Q: A glutamate sits on a strand of this target, near a patch of aromatic side chains. What protein is it, and what is the binder?

A: The target is a GyrI-like small molecule binding domain-containing protein from Bacillota, and the binder is a nanobody. All structures and outcomes here are computed, and none has been checked by experiment.

Q: Here are the chains, each numbered sequentially rather than by an antibody scheme.

Target: MYFRYHVNYDSPKTGQPVGLFVAVWHLVGKCLTEEETQEYWKNRKYFEEALPIPPFYSDGNTIGAVTWFKNNDKTSKLVNKLEFYFRMLKKYNVSVEVTETDSPGKIIYEDDYQVGVVASDIEK

Starting nanobody: QVQLVESGGGLVQAGGSLRLSCTASGYAFHLLTMAWYRQAPGKERELVAAIKLLVDTDYADSVKGRFTISRDNTKNTVSLQMDSLKPEDTAVYYCNAIRSRSLNGPPKEFWGQGTQVTVSS

Here is the predicted structure of the unmutated complex.
Amino acid sequence: MYFRYHVNYDSPKTGQPVGLFVAVWHLVGKCLTEEETQEYWKNRKYFEEALPIPPFYSDGNTIGAVTWFKNNDKTSKLVNKLEFYFRMLKKYNVSVEVTETDSPGKIIYEDDYQVGVVASDIEK
Amino acid sequence: QVQLVESGGGLVQAGGSLRLSCTASGYAFHLLTMAWYRQAPGKERELVAAIKLLVDTDYADSVKGRFTISRDNTKNTVSLQMDSLKPEDTAVYYCNAIRSRSLNGPPKEFWGQGTQVTVSS
């Protein structure tokens, strides 16, 4: 079973709802105060050290992959560190959902925390 | 199967405080939307407070400013801090959980057994 935190607007790159991290990044330089922006960079640094960075981000995600968390002890602990992201989206009136599935798409990347998938038009 | 166990109910004088706690098991807790409902004798069950994710809270108008819902995903608990209690708050309080949105099927809802809160005047 996999899960994903996302907003209700789509990425033109993936055709899927924008994920939690990217949704908050969209607020940087637009809505966030100076203090909130400083807190954003602290949280970003934390997660860049705590989560492996899928290789498809090195070229700006040209393949349009979407990440889903695995449901395990590592990710359960990590979710408690997401408070800042949920707080910013709530403050700036961006709706956030969590979705679960056993079939997130065609897996092209996997680590202990997550899978990276591409949109599949072929239901397997 | 999600199991919900409430605690912390009891008898308290008006103006007092109580803290309810609910422990969830049998599912990934961070994927549950947690809520407290209450039901007074002869009344319909009503929402008191809900918490989605860590910070997305919602409260009944009658309890705003007096009650605070919170959750701890490391302990699989949701809590309701009830301050400035009134006799009108007397009810059985129920823990509620709704599974997150699923691509594989409809949402499912789960209820605890309830805990009595009685506020004497």

What does L53G + S100G do, in CDR2 and CDR3?

A: Predicted binding is reduced, and no reliable pose emerges. Binder L53 normally nestles among target Y5, F86, V96 and V98, while binder S100 touches V98 and hydrogen bonds to the target's glutamate, E100. Glycines remove both side chains and probably loosen the loops. The starting nanobody remains the working design.

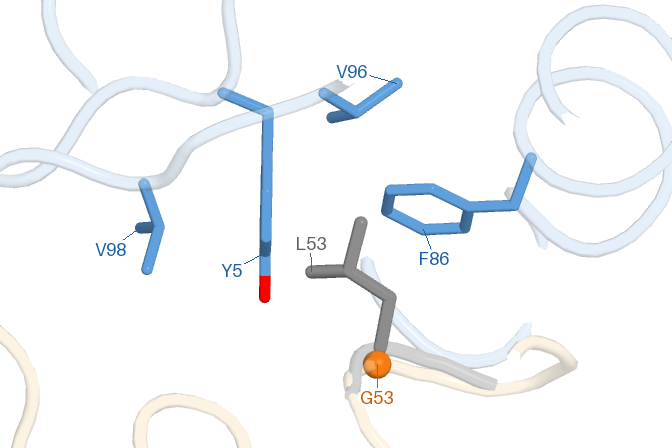
L53G beside target Y5, F86, V96 and V98, with the old side chain gray, the new one orange and target residues blue. Throughout, dashed lines are the polar contacts of just the one model drawn; the discussion ignores those that don't recur across predictions.

Q: What about Y27E + L54R, in CDR1 and CDR2?

A: Predicted affinity is far lower, with the pose uncertain. Binder Y27 hydrogen bonds to target E100, and L54 leans on E83 and F86 of a target helix. A glutamate may be repelled by E100, and arginine may suit the phenylalanine less well than leucine, but the effects can't be separated.

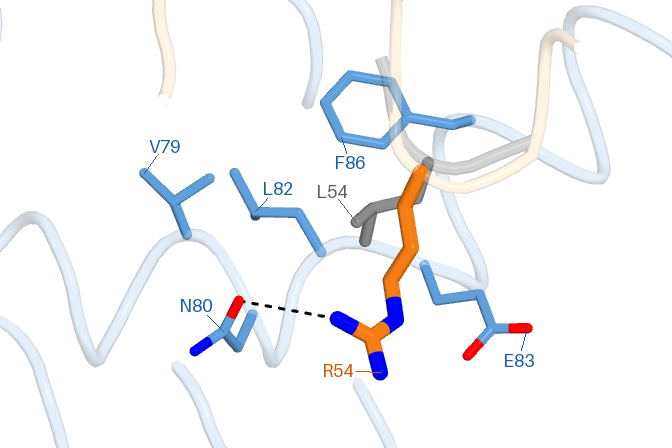
L54R with target N80, E83 and F86.

Q: And S100A alone?

A: Predicted binding is essentially unchanged. Alanine still touches target V98 but cannot hydrogen bond to E100, so that bond appears dispensable. The working design keeps serine.

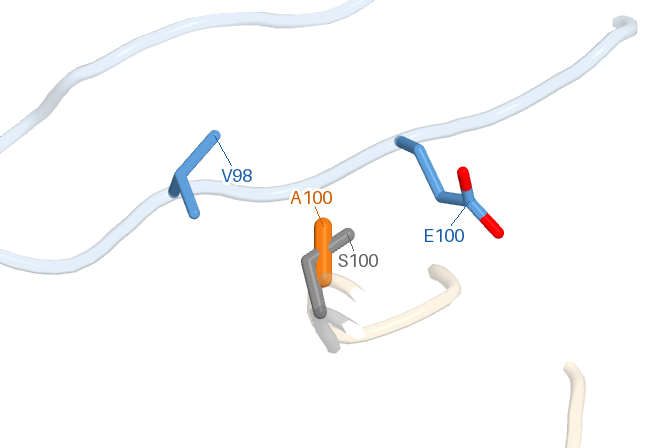
S100A with target V98 and E100.

Q: How does R101K, in CDR3, fare?

A: The predicted effect is neutral, so arginine stays. Lysine retains the backbone hydrogen bond to target E100, while losing the one to V98 and the contact with T99. Pairing between main chains can tolerate different side chains, which may explain this.

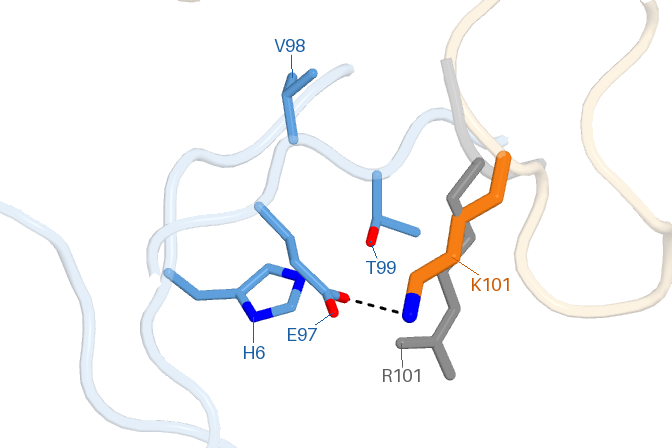
R101K with target E97, V98 and T99.

Q: What comes of A28S + D56I, in CDR1 and CDR2?

A: The nanobody is predicted to bind more tightly, and both swaps enter the working design. Binder A28 only grazes target M1 and N71, whereas serine's hydroxyl hydrogen bonds to N71. Isoleucine gives up D56's salt bridge with target K90 but still rests against that lysine, whose long stem is nonpolar. The salt bridge to target E97 also passes from binder K52 to R101. Neither swap can be credited alone.

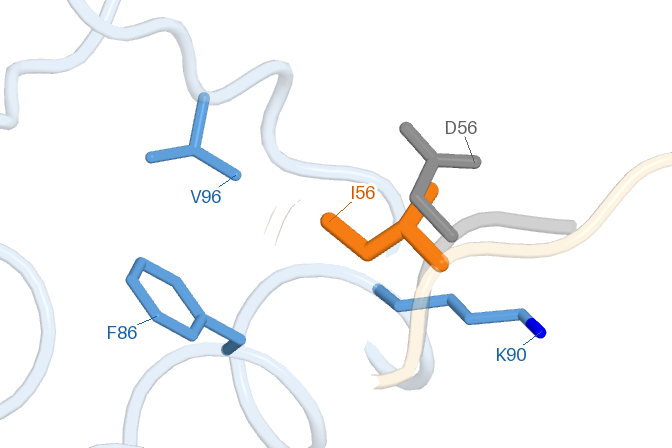
D56I with target F86, K90 and V96.

Q: What happens with R99Y + R101L, both in CDR3?

A: This pair is expected to hurt badly. Binder R99 forms a salt bridge with target E100, while tyrosine finds no stable partner, and binder Y27 loses its bond to E100 too. Leucine at 101 maintains backbone pairing and touches target E97 and T99, but leaves the E97 salt bridge to binder K52. Removing two positive charges from beside an acidic strand is a plausible cause.

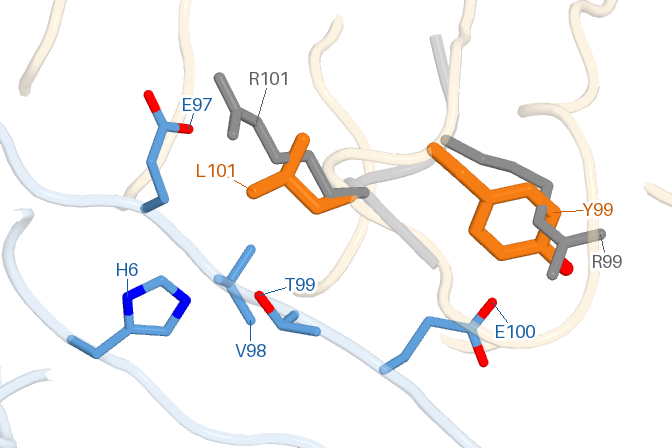
R99Y + R101L with target E97, V98, T99 and E100.

Q: And L31S + L103A, in CDR1 and CDR3?

A: Predicted binding is greatly reduced. Binder L31 covers target M1 and F3, but serine lies by V98 and E100 instead, hydrogen bonding to the latter. Alanine at 103 loses the leucine's contacts with target T99 and T101 and its backbone bond to E100. New polar contacts elsewhere apparently don't make up for the lost nonpolar ones.

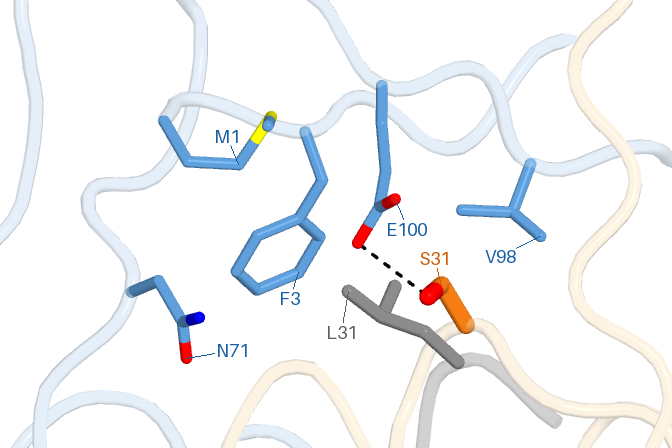
L31S with target M1, F3, V98 and E100.

Q: What does Y27E + V55E do, in CDR1 and CDR2?

A: It is predicted to bind far more weakly, and the pose becomes unreliable. Binder Y27 bonds to target E100, and V55 lies along target E83, F86 and R87, with a backbone bond to K90. Each swap puts an acid where the target already has one, so repulsion is possible. Both steps containing Y27E fare poorly, though neither isolates it.

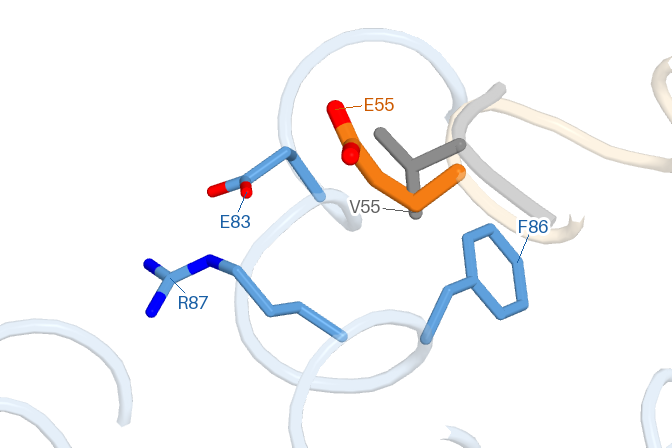
V55E with target E83, F86 and R87.

Q: What about S100L?

A: Predicted affinity holds about level. In the working design this serine only brushes target V98, and leucine makes no lasting contact, so the extra bulk seems to go unused. Serine stays.

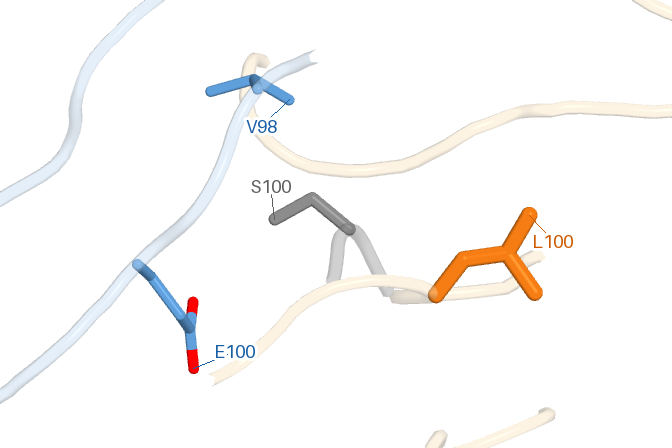
S100L with target V98 and E100.

Q: And L31H by itself?

A: The predicted effect is strongly negative. Like serine earlier, histidine leaves target M1 and F3 for V98 and E100 and hydrogen bonds to E100, while binder Y27 loses its own bond there. This single swap ties the loss to position 31, suggesting that nonpolar cover for M1 and F3 is worth more than a new hydrogen bond.

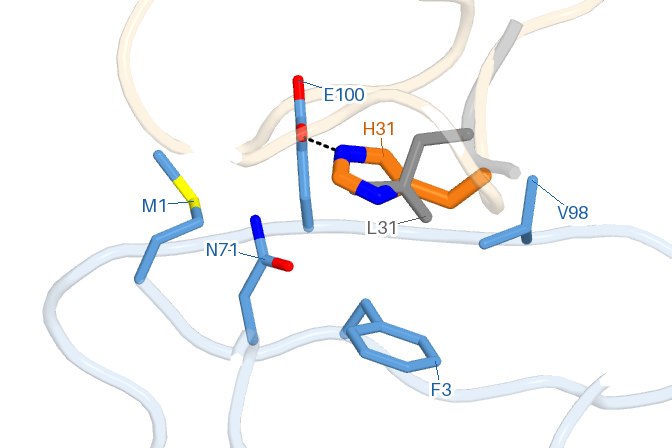
L31H with target M1, F3, V98 and E100.

Q: What does G105R do, in CDR3?

A: Predicted binding is improved, and the swap joins the working design. Glycine has no steady partner, whereas arginine reaches target E100 and forms a salt bridge. Binder R99 gives up its bridge to that residue, and binder S100 settles against it. Since one bridge replaces another, the gain may come from better geometry or more positive charge near the acidic strand.

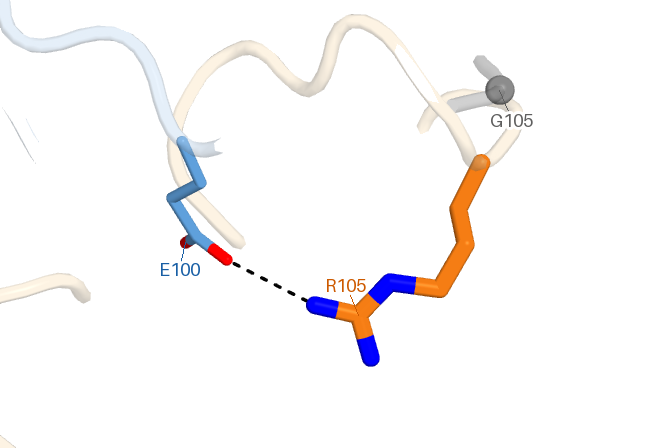
G105R with target E100.

Q: How does R101K behave with that arginine present?

A: Predicted binding is about the same, and R101 is retained. Lysine loses the salt bridge to target E97 and the contact with T99 but preserves the backbone bond to E100. That particular salt bridge therefore seems to add little.

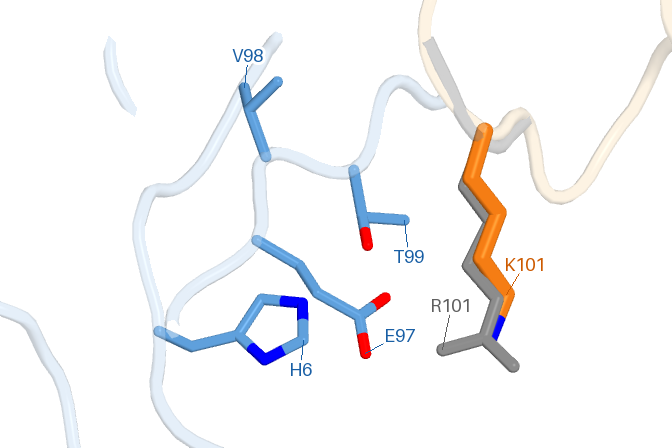
R101K with target E97 and T99.

Q: And R101K + N104D, both in CDR3?

A: The pair is expected neither to help nor to hurt, and is not adopted. Lysine behaves as before. Aspartate keeps binder N104's hydrogen bonds to target T101 and the backbone of D102. It brings like charges together at D102, but closer contact with T101, and between binder L103 and target W68, may offset that.

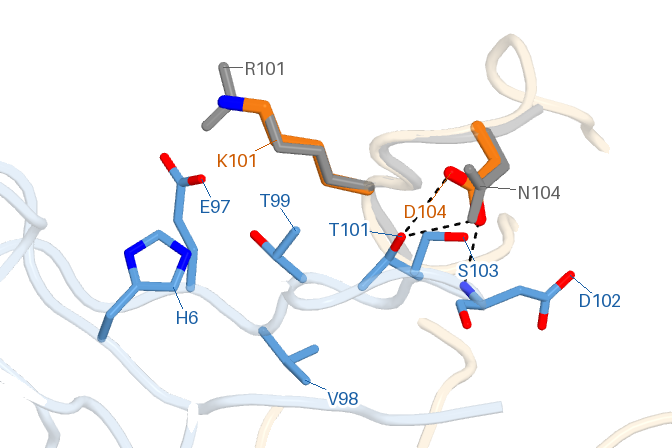
R101K + N104D with target E97, T99, T101 and D102.

Q: What about S102D + L103I, in the same loop?

A: Predicted affinity drops sharply. Binder S102 hardly reaches target E100, while aspartate takes over the backbone bond to it and also bonds to T101. Isoleucine loses the leucine's hold on T99, T101 and E100, and binder S100, R101 and N104 each lose a polar contact. The loop seems to slip along the strand, perhaps because of the added acid, isoleucine's different branching, or both.

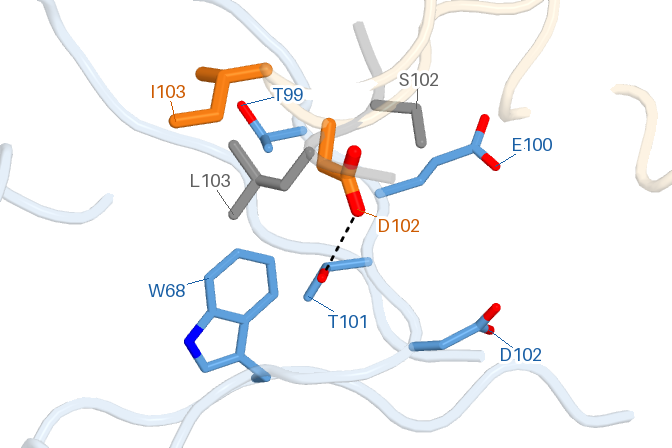
S102D + L103I with target T99, E100 and T101.

Q: What does D58N do, in CDR2?

A: It leaves predicted binding much as it is. Neither side chain makes steady contact with the target, so the charge here probably matters little. Aspartate stays.

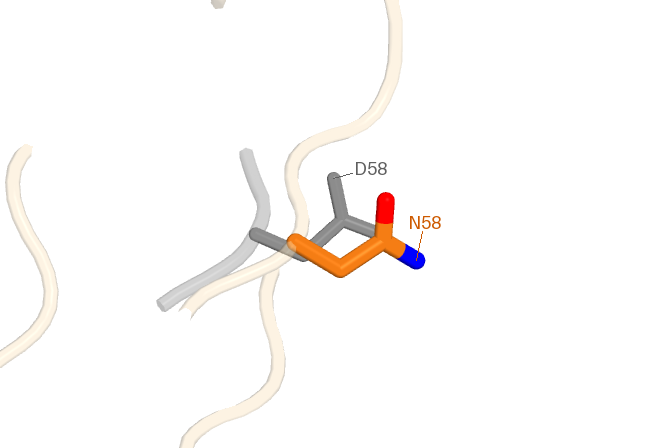
D58N, with no target residue close enough to be drawn.

Q: And L31A + L53R?

A: The nanobody is predicted to bind much more weakly, with no dependable pose. Binder L31 touches target M1, F3 and E100, and L53 sits among Y5, F86, V96, E97 and V98. Alanine shrinks one nonpolar contact, and arginine brings charge into a largely greasy patch. Either could be responsible.

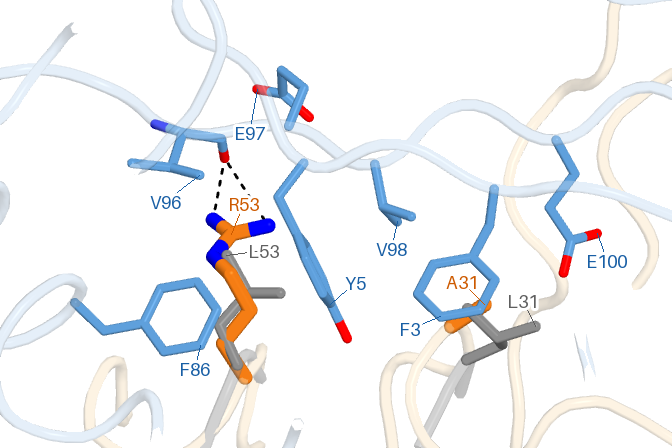
L31A + L53R with target F3, Y5, F86, V96 and V98.

Q: What comes of H30Y + V55H, in CDR1 and CDR2?

A: The predicted effect is large and negative. Tyrosine keeps binder H30's contacts with target F3, S76 and V79 and adds a hydrogen bond to N71. Histidine at 55 touches only target E83, losing valine's contacts with F86 and R87, and binder R101 loses its bridge to E97. The contacts cast more suspicion on V55H, though it is not isolated.

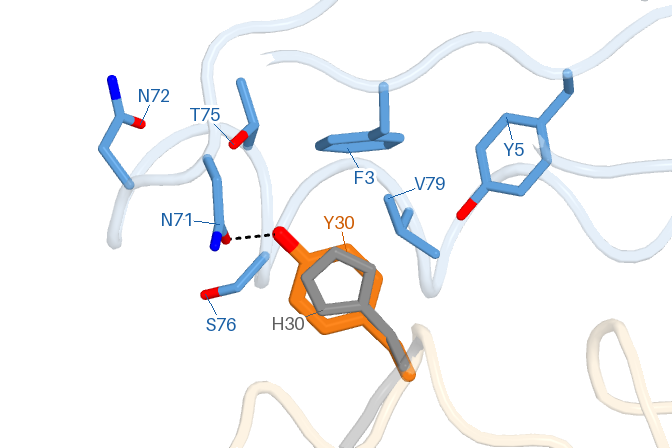
H30Y with target F3, N71, S76 and V79.

Q: Which design comes out best overall?

A: The one carrying A28S + D56I + G105R. Its predicted affinity is far higher than the starting nanobody's, and its interface is modelled with confidence.

Final nanobody: QVQLVESGGGLVQAGGSLRLSCTASGYSFHLLTMAWYRQAPGKERELVAAIKLLVITDYADSVKGRFTISRDNTKNTVSLQMDSLKPEDTAVYYCNAIRSRSLNRPPKEFWGQGTQVTVSS

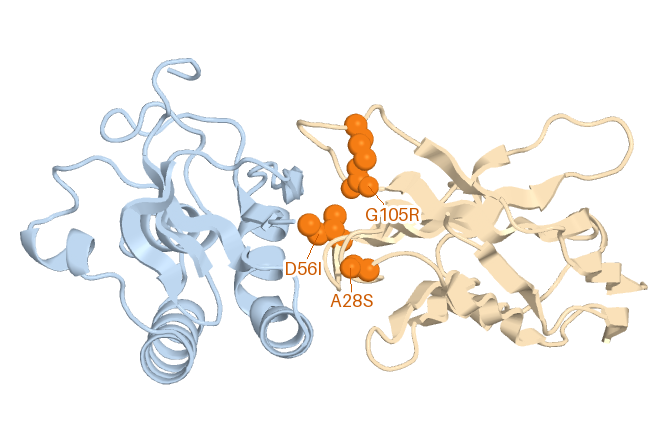
The whole final complex, with the target pale blue, the binder pale orange and side chains that differ from the start as orange spheres.

Q: So what does this target want from a binder?

A: The predictions favor nonpolar cover for its aromatic patch. Binder L31 over target M1 and F3 has the most direct support. L53 among target Y5, F86, V96 and V98, and L54 and V55 against the F86 helix, also look worth keeping, although that evidence comes from paired swaps. Serine at binder 28, bonding to target N71, and isoleucine at 56, against K90, are favored together.

Along the strand, the predictions favor CDR3 backbone pairing with target E100, leucine at binder 103 against T99 and T101, and arginine at 105 reaching E100, with Y27 bonding there too. Binder position 100 tolerates alanine or leucine, 101 lysine, and 58 asparagine.

They argue against polar replacements for L31 and, less directly, against shrinking or charging the other nonpolar contacts, stripping CDR3 of positive charge, or placing acids beside target E100 and E83. An added hydrogen bond is not expected to repay the loss of a well-seated leucine.